# Nanobody substitutions against a Vibrio HPt domain-containing protein

The nanobody covered a largely helical surface of its target, an HPt domain-containing protein from Vibrio, where aliphatic side chains lay among glutamates and arginines. All structures and outcomes described here were computed, and none was measured.

Target sequence: MLVLNPKALDKMKTDVGEAHLPVLLECFIGELEEYIVLLNRTDNSDKICADISHSLKSSAASFGADALLQIAIQIDTAVKRNQTICSQKTKAKLIASLESTLAEYQRYL

Starting nanobody: QVQLVESGGALVQPGGSLRLSCAASGFTISNYMMRWYRQAPGKEREWVAGMGSRRGVASYEDSVKGRFTISRDDARNTVYLQMNSLKPEDTAVYYCNVFVTERYWGQGTQVTVSS

A model of the two together, with the target as the first chain:
Amino acid sequence: MLVLNPKALDKMKTDVGEAHLPVLLECFIGELEEYIVLLNRTDNSDKICADISHSLKSSAASFGADALLQIAIQIDTAVKRNQTICSQKTKAKLIASLESTLAEYQRYL
Amino acid sequence: QVQLVESGGALVQPGGSLRLSCAASGFTISNYMMRWYRQAPGKEREWVAGMGSRRGVASYEDSVKGRFTISRDDARNTVYLQMNSLKPEDTAVYYCNVFVTERYWGQGTQVTVSS
Repeated sequence: MLVLNPKALDKMKTDVGEAHLPVLLECFIGELEEYIVLLNRTDNSDKICADISHSLKSSAASFGADALLQIAIQIDTAVKRNQTICSQKTKAKLIASLESTLAEYQRYL
Repeated sequence: QVQLVESGGALVQPGGSLRLSCAASGFTISNYMMRWYRQAPGKEREWVAGMGSRRGVASYEDSVKGRFTISRDDARNTVYLQMNSLKPEDTAVYYCNVFVTERYWGQGTQVTVSS
């Protein structure tokens, strides 16, 4: 799975114009930074992980953050099926994916 | 090579102030999210403050909000933690942190708040 899918960014350039892509990327970067802060602030993160994972399904898909999207879908599906509460291991996995994704988009911009 | 060097830790009385510095090299700090963590004796390392990339938002752990301020000097490639109204429970080794291609830590600087 790609951390940053360049085909998705190429499509965004075509759809919104090259001059507007940096503004969209800054919004996505800000979203990822906010999620990292939220996950670091709370010890009980079941609801926070669920909310973040649900929100990421659309934003990560749109920006081509395919590796992050896969983790978000896994967490969102597990929550909806009452299977796995966001354990410390799952939270750590989500944070790690957010960190690597954030860094890729920061370098791209 | 990415490197982070913390400084400014000292012994200070309760109610006092300190300013910590984290000098960074090997990357441009304004392009990344910079963070301060601390680790008290016998405890796990905990997040204290973060500053988002570019014109990013400063964020704080609840127990330090209003007392600590994170800031950045892009010309010196340095991030700061201004700590006011210090309490004994702020005693810890303070680390700065960044994720570039992987997670990097400084060696830490000791802050001791004691009568």

Numbering is sequential along each chain, without an antibody scheme. All three complementarity-determining regions (CDRs) met the target, as did the framework. The starting design was the baseline until a mutant outperformed it.

## Met33 to Phe, Ser53 to His

Met33 to Phe with Ser53 to His was predicted to bind far worse. In the baseline, CDR1 Met33 lay against target Glu33 and Ile36, while CDR2 Ser53 hydrogen-bonded to target Glu33 and Gln106. No reliable pose emerged, perhaps because the rings crowded this patch.

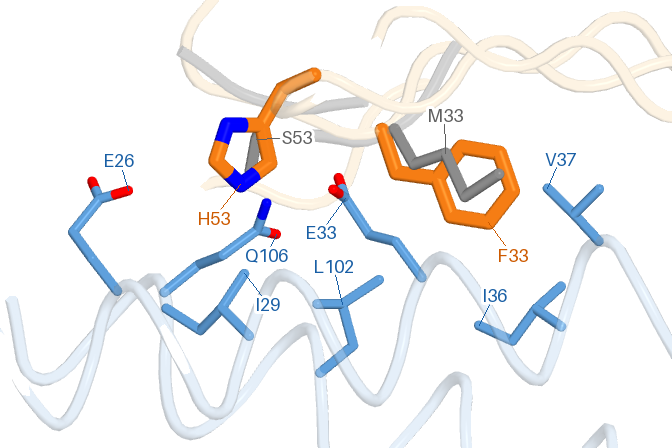
Met33 to Phe and Ser53 to His near target Glu33, Ile36 and Gln106, with old side chains gray, new ones orange and target residues blue. Each close-up shows one of several predicted models, with close polar atoms joined by dashes; the description keeps to bonds found in a majority of the models.

## Arg35 to Phe, Phe99 to Val

Changing Arg35 to Phe and Phe99 to Val made predicted binding far worse. CDR1 Arg35 had formed a salt bridge with target Glu99, and CDR3 Phe99 had covered target Glu99, Ser100 and Ala103. Losing either the charge or the broad ring could explain why the mutant's placement was uncertain.

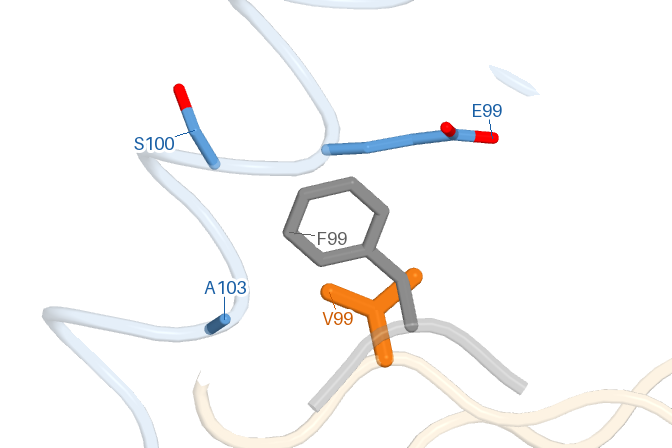
Phe99 to Val beside target Glu99, Ser100 and Ala103.

## Tyr32 to Phe, Ser53 to Asn

The mutant carrying Tyr32 to Phe and Ser53 to Asn was predicted to bind worse. CDR1 Tyr32 had rested on target Gln106 and Arg107, whereas Phe32 found no stable contact in an altered pose. Asn53 kept the backbone hydrogen bond to target Glu33 but lacked the serine's side-chain bonds.

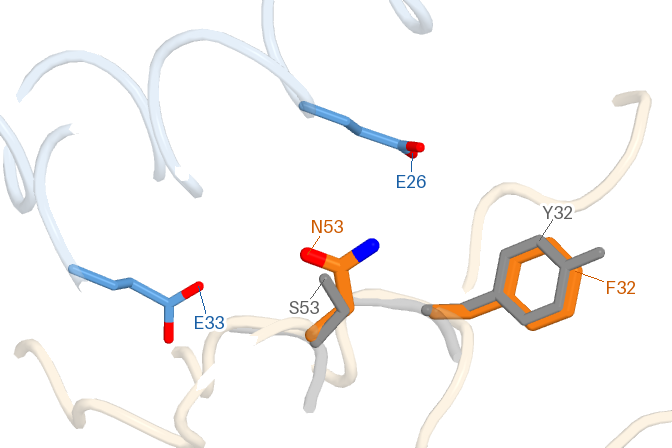
Ser53 to Asn and Tyr32 to Phe with target Glu26 and Glu33, overlaid in the new pose.

## Asn31 to Arg, Arg54 to Glu

Predicted binding was far worse after Asn31 to Arg and Arg54 to Glu. CDR1 Asn31 had only grazed target Gln106, but CDR2 Arg54 had hydrogen-bonded to that residue's backbone and leaned on target Leu109. A glutamate side chain cannot donate such a bond, possibly contributing to the lack of a dependable pose.

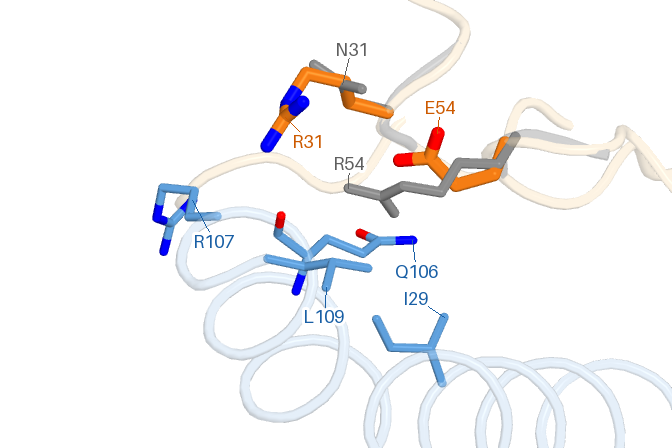
Arg54 to Glu and Asn31 to Arg near target Gln106 and Leu109, overlaid in the baseline pose.

## Arg54 to Lys, Phe99 to Leu

Together, Arg54 to Lys and Phe99 to Leu gave far worse predicted binding. The nanobody moved, leaving Lys54 skimming target Gly30, Glu33 and Glu34, and Leu99 against target Pro22. Conserving charge and hydrophobicity was apparently insufficient without the original side-chain shapes.

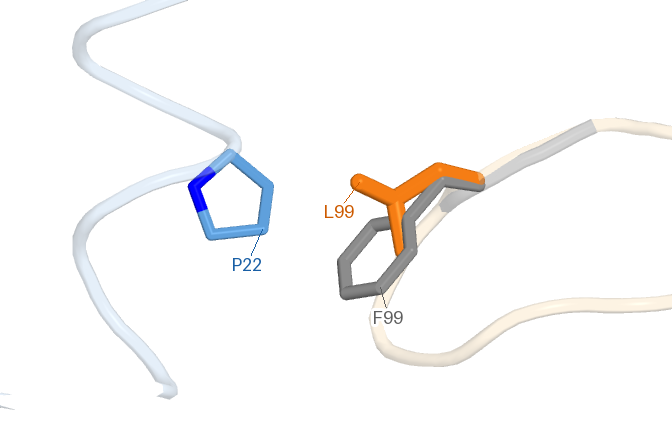
Phe99 to Leu beside target Pro22, overlaid in the new pose.

## Tyr32 to Lys, Ser53 to Arg

With Tyr32 to Lys and Ser53 to Arg, the nanobody was predicted to bind far worse. It could not be placed reliably. Although arginine might complement target Glu33 in charge, it may have been too long for the site where serine had hydrogen-bonded.

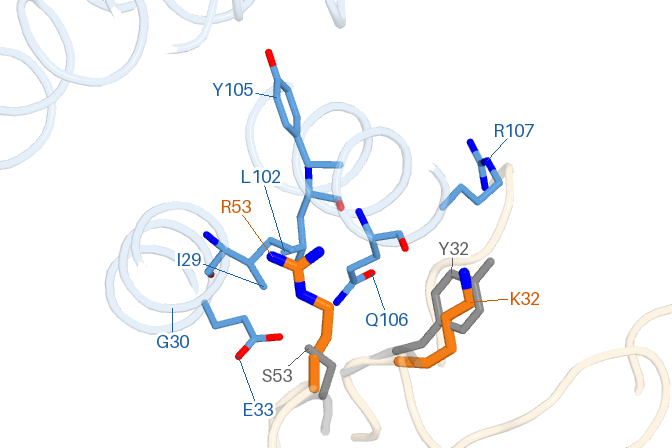
Ser53 to Arg and Tyr32 to Lys near target Glu33, Gln106 and Arg107, overlaid in the baseline pose.

## Tyr32 to His, Arg54 to Lys

Tyr32 to His plus Arg54 to Lys was predicted to bind far worse. Both positions left the area around target Gln106 as the pose changed, His32 meeting target Val37 and Lys54 target Asn40. These contacts seemingly did not compensate for those lost.

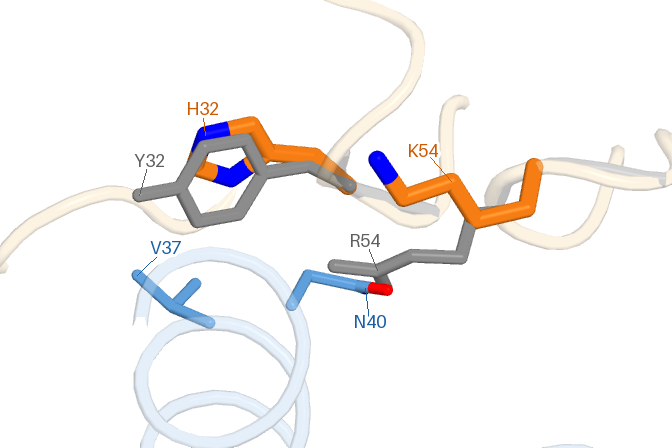
Arg54 to Lys and Tyr32 to His with target Val37 and Asn40, overlaid in the new pose.

## Asn31 to Gly, Tyr32 to Asn

Asn31 to Gly and Tyr32 to Asn left predicted binding about the same, and the baseline was retained. Both new residues merely brushed target Gln106. The tyrosine's packing on target Gln106 and Arg107 thus appeared dispensable, at least alongside Gly31.

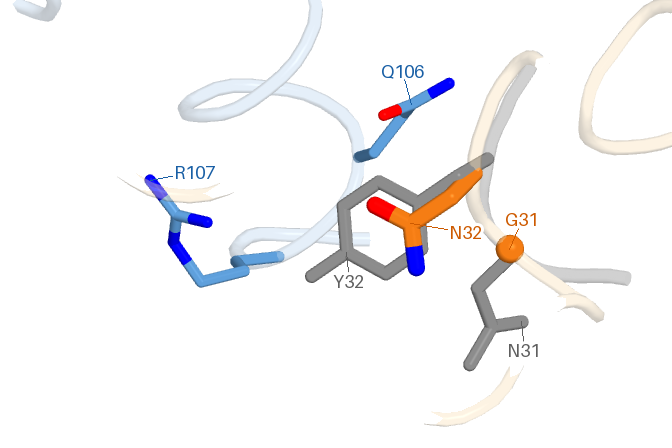
Tyr32 to Asn and Asn31 to Gly near target Gln106 and Arg107.

## Ser53 to Gly, Thr101 to Ser

Far worse binding was predicted for Ser53 to Gly with Thr101 to Ser. No trustworthy pose was found. Because CDR3 Thr101 had scarcely reached target Arg107, the likelier cause was removal of the Ser53 hydroxyl that engaged target Glu33 and Gln106, although neither change was tested alone.

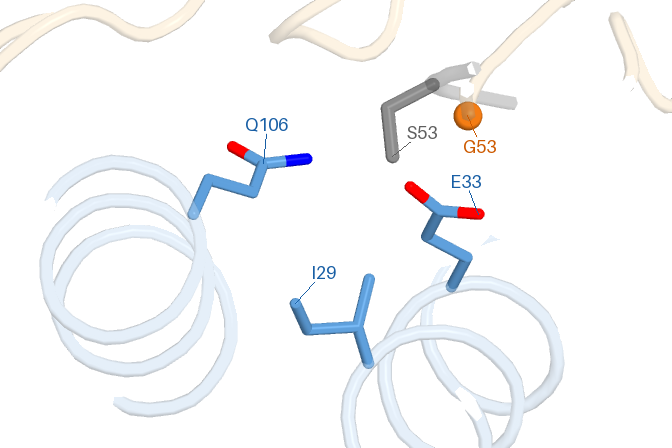
Ser53 to Gly near target Glu33 and Gln106, overlaid in the baseline pose.

## Gly52 to Val, Phe99 to Leu

Combining Gly52 to Val with Phe99 to Leu made predicted binding far worse. The pose was unresolved. CDR2 Gly52 had lightly touched target Glu33, where a branched side chain may not fit, and leucine may have covered target Ser100 and Ala103 less well than a ring.

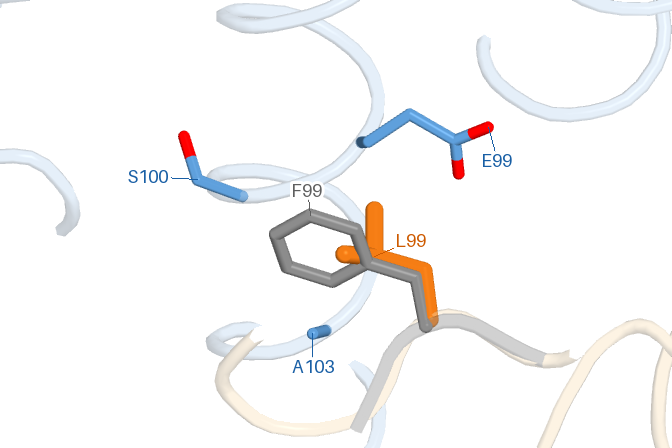
Phe99 to Leu with target Glu99, Ser100 and Ala103, overlaid in the baseline pose.

## Ser59 to Met, Phe99 to Gln

The Ser59 to Met and Phe99 to Gln mutant was predicted to bind far worse. It lacked a convincing pose. Methionine added bulk where CDR2 Ser59 had met target Val37, while glutamine replaced an aromatic packing surface with a flexible, polar one; either could have been responsible.

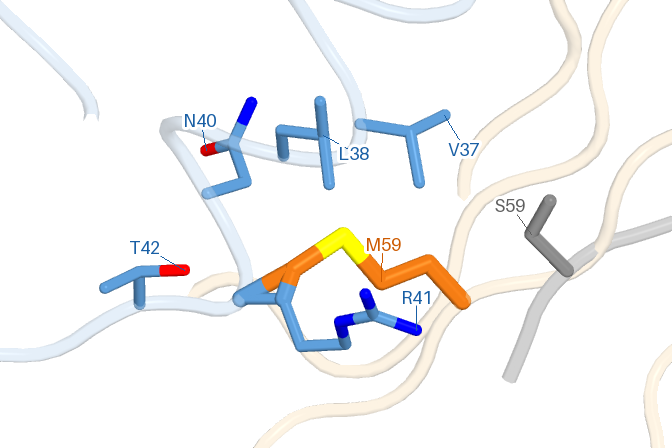
Ser59 to Met near target Val37, Asn40 and Arg41.

## Tyr32 to Leu, Ser59 to Thr

For Tyr32 to Leu with Ser59 to Thr, predicted binding was far worse. The original residues had contacted target Gln106, Arg107 and Val37, but the mutant had no reliable placement. Those contacts did not explain so large an effect.

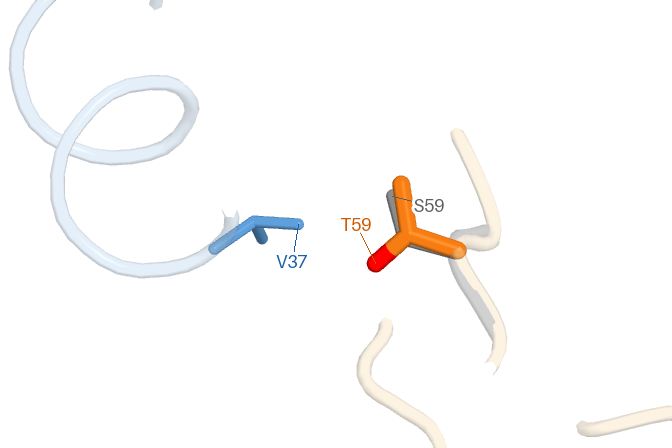
Ser59 to Thr beside target Val37, overlaid in the baseline pose.

## Tyr32 to Arg, Arg54 to Tyr

Tyr32 to Arg and Arg54 to Tyr yielded a mutant predicted to bind far worse. Its position remained uncertain. Arg32 may have repelled target Arg107, and Tyr54 may have been unable to reproduce arginine's bond to the target Gln106 backbone.

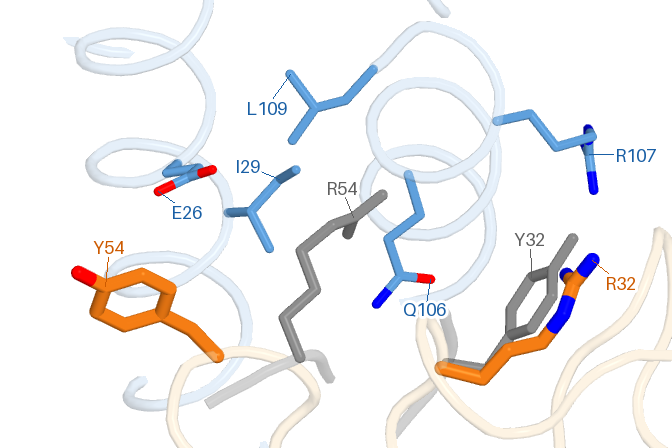
Arg54 to Tyr and Tyr32 to Arg near target Gln106, Arg107 and Leu109, overlaid in the baseline pose.

## Tyr32 to Arg, Ser59 to Leu

Pairing Tyr32 to Arg with Ser59 to Leu gave far worse predicted binding. No credible pose resulted. Positive charge near target Arg107 was again a possible cause, as was crowding at target Val37, despite leucine's hydrophobic match to it.

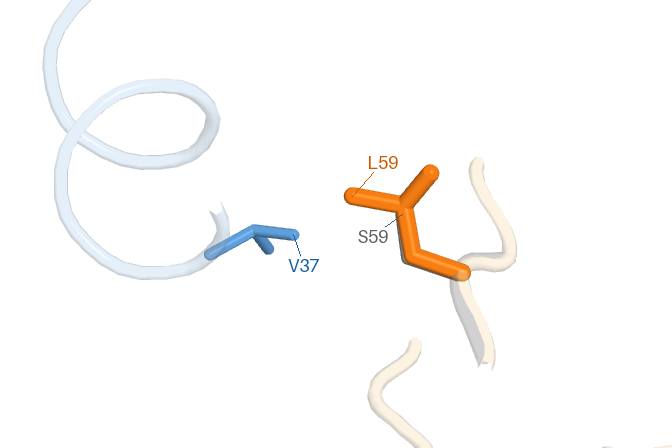
Ser59 to Leu beside target Val37, overlaid in the baseline pose.

## Val57 to Ile, Phe99 to Tyr

Val57 to Ile with Phe99 to Tyr was predicted to bind better, and both substitutions entered the baseline. Tyr99 preserved the aromatic packing on target Glu99, Ser100 and Ala103, and its hydroxyl may have suited that partly polar patch. CDR2 position 57 made no lasting target contact before or after. Elsewhere, binder Glu61 settled against target Thr42 and hydrogen-bonded to its backbone. Neither substitution could be credited separately.

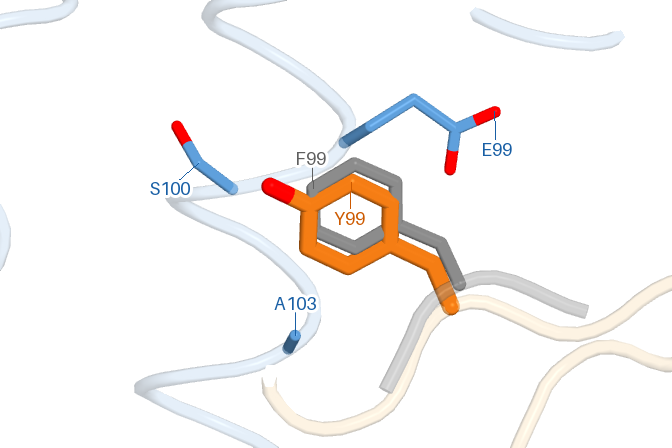
Phe99 to Tyr with target Glu99, Ser100 and Ala103.

## Tyr99 to Met, Arg103 to Val

Against the new baseline, Tyr99 to Met with Arg103 to Val was predicted to bind far worse. Met99 reached the same target residues as tyrosine, but CDR3 Val103 lost the packing and salt bridge that arginine had made with target Glu99. That loss, the missing ring, or both may have mattered.

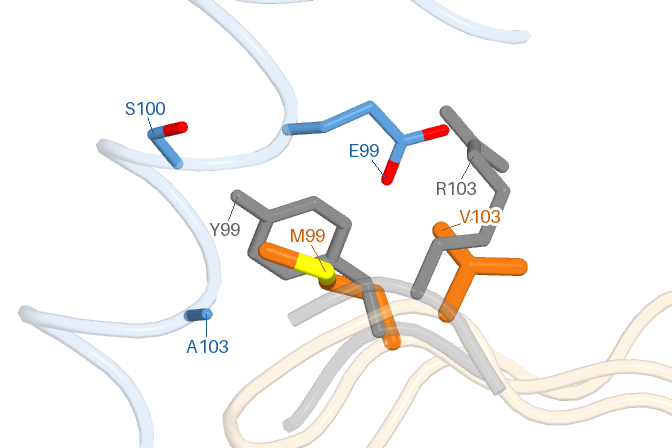
Tyr99 to Met and Arg103 to Val near target Glu99, Ser100 and Ala103.

## Val100 to Ile, Arg103 to His

Better binding was predicted for Val100 to Ile with Arg103 to His, and both were carried forward. CDR3 Ile100 retained the backbone hydrogen bond to target Arg107. His103 still lay against target Glu99 without the salt bridge, suggesting that this charge pairing was dispensable. Binder Glu61 also lost its hydrogen bond to target Thr42, so the contacts did not account for the gain.

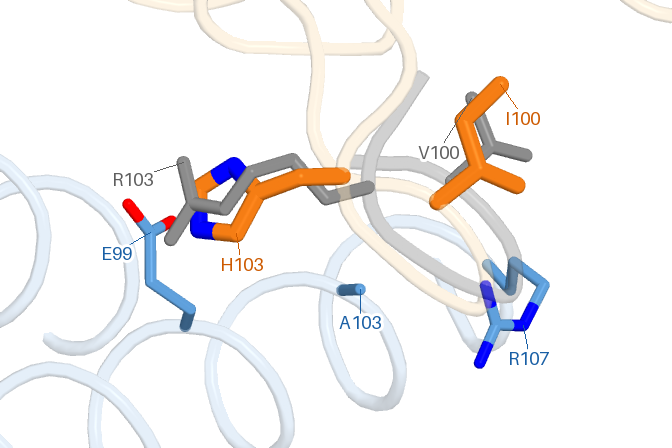
Val100 to Ile and Arg103 to His near target Glu99, Ala103 and Arg107.

## Tyr32 to His, Ala58 to Ile

Adding Tyr32 to His and Ala58 to Ile made predicted binding far worse. His32 only grazed target Gln106, and although binder Asn31 gained a backbone hydrogen bond to that residue, binder Arg54 lost its packing on target Leu109. CDR2 position 58 had no persistent target contact in either form, so any effect of its bulk was probably indirect.

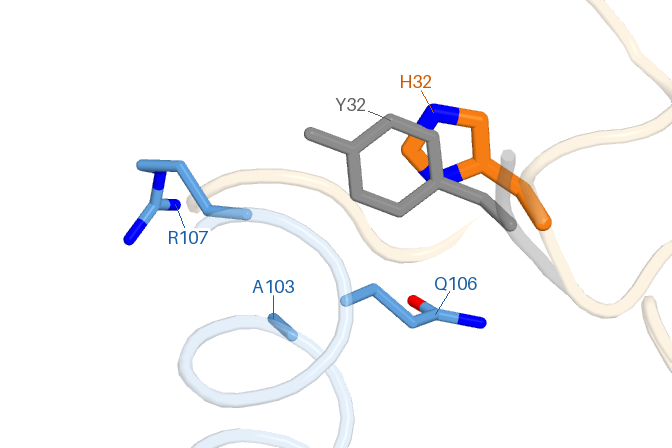
Tyr32 to His near target Ala103, Gln106 and Arg107.

## Gly52 to Trp, Ser53 to Glu

The mutant with Gly52 to Trp and Ser53 to Glu was predicted to bind far worse. In a different pose, Trp52 spread over target Ile29, Glu33, Leu102, Tyr105 and Gln106. Glu53 lost serine's hydrogen bonds to target Glu33 and approached the similarly charged target Glu26, which may have outweighed the added packing.

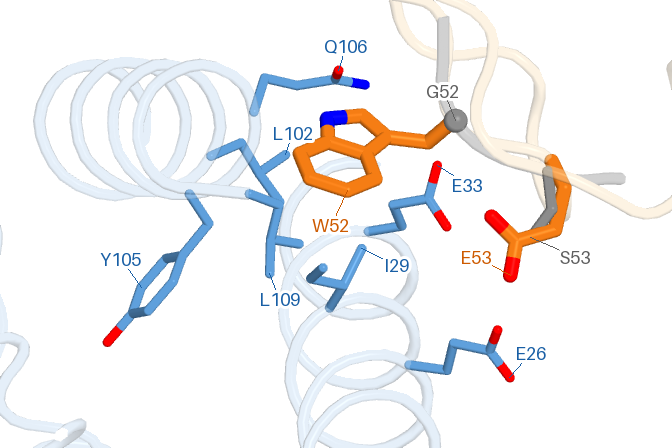
Gly52 to Trp and Ser53 to Glu near target Glu26, Glu33 and Tyr105, overlaid in the new pose.

## The final design and the target's preferences

The best design carried Val57 to Ile, Phe99 to Tyr, Val100 to Ile and Arg103 to His. It was predicted to bind better than the starting nanobody, with a confidently modelled interface.

Final nanobody: QVQLVESGGALVQPGGSLRLSCAASGFTISNYMMRWYRQAPGKEREWVAGMGSRRGIASYEDSVKGRFTISRDDARNTVYLQMNSLKPEDTAVYYCNVYITEHYWGQGTQVTVSS

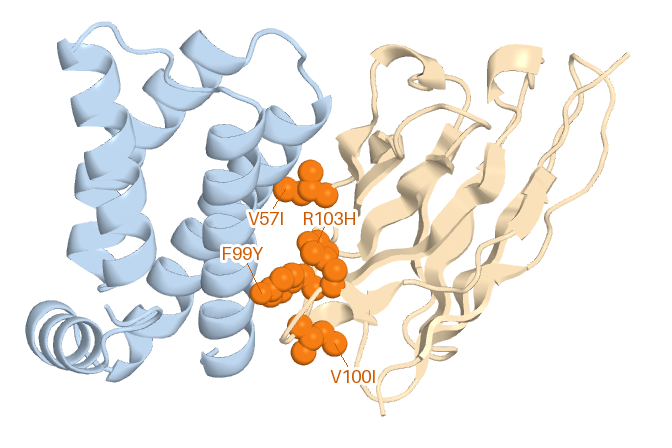
The final complex, with the target pale blue, the binder pale orange and substituted side chains as orange spheres.

The predictions favored an aromatic ring at binder position 99 over target Glu99, Ser100 and Ala103, with binder Arg35 supplying a salt bridge and His103 packing alongside. Position 100 engaged target Arg107 through its backbone and accepted valine or isoleucine. In CDR2, they favored keeping compact Gly52 and hydrogen-bonding Ser53 at target Glu33, Arg54 at target Gln106 and Leu109, and small Ser59 at target Val37. Binder Met33 and Tyr32 added packing, although Asn32 was tolerated with Gly31. The framework contacts went untested: Trp47 lay across target Val37, Asn40 and Arg41, and Asp62 paired with that arginine despite nearby binder Lys65.

The predictions disfavored mutants that removed the ring at 99, replaced Ser53 or Arg54, or enlarged position 52 or 59. Because substitutions always came in pairs, these preferences remained inferences about individual positions.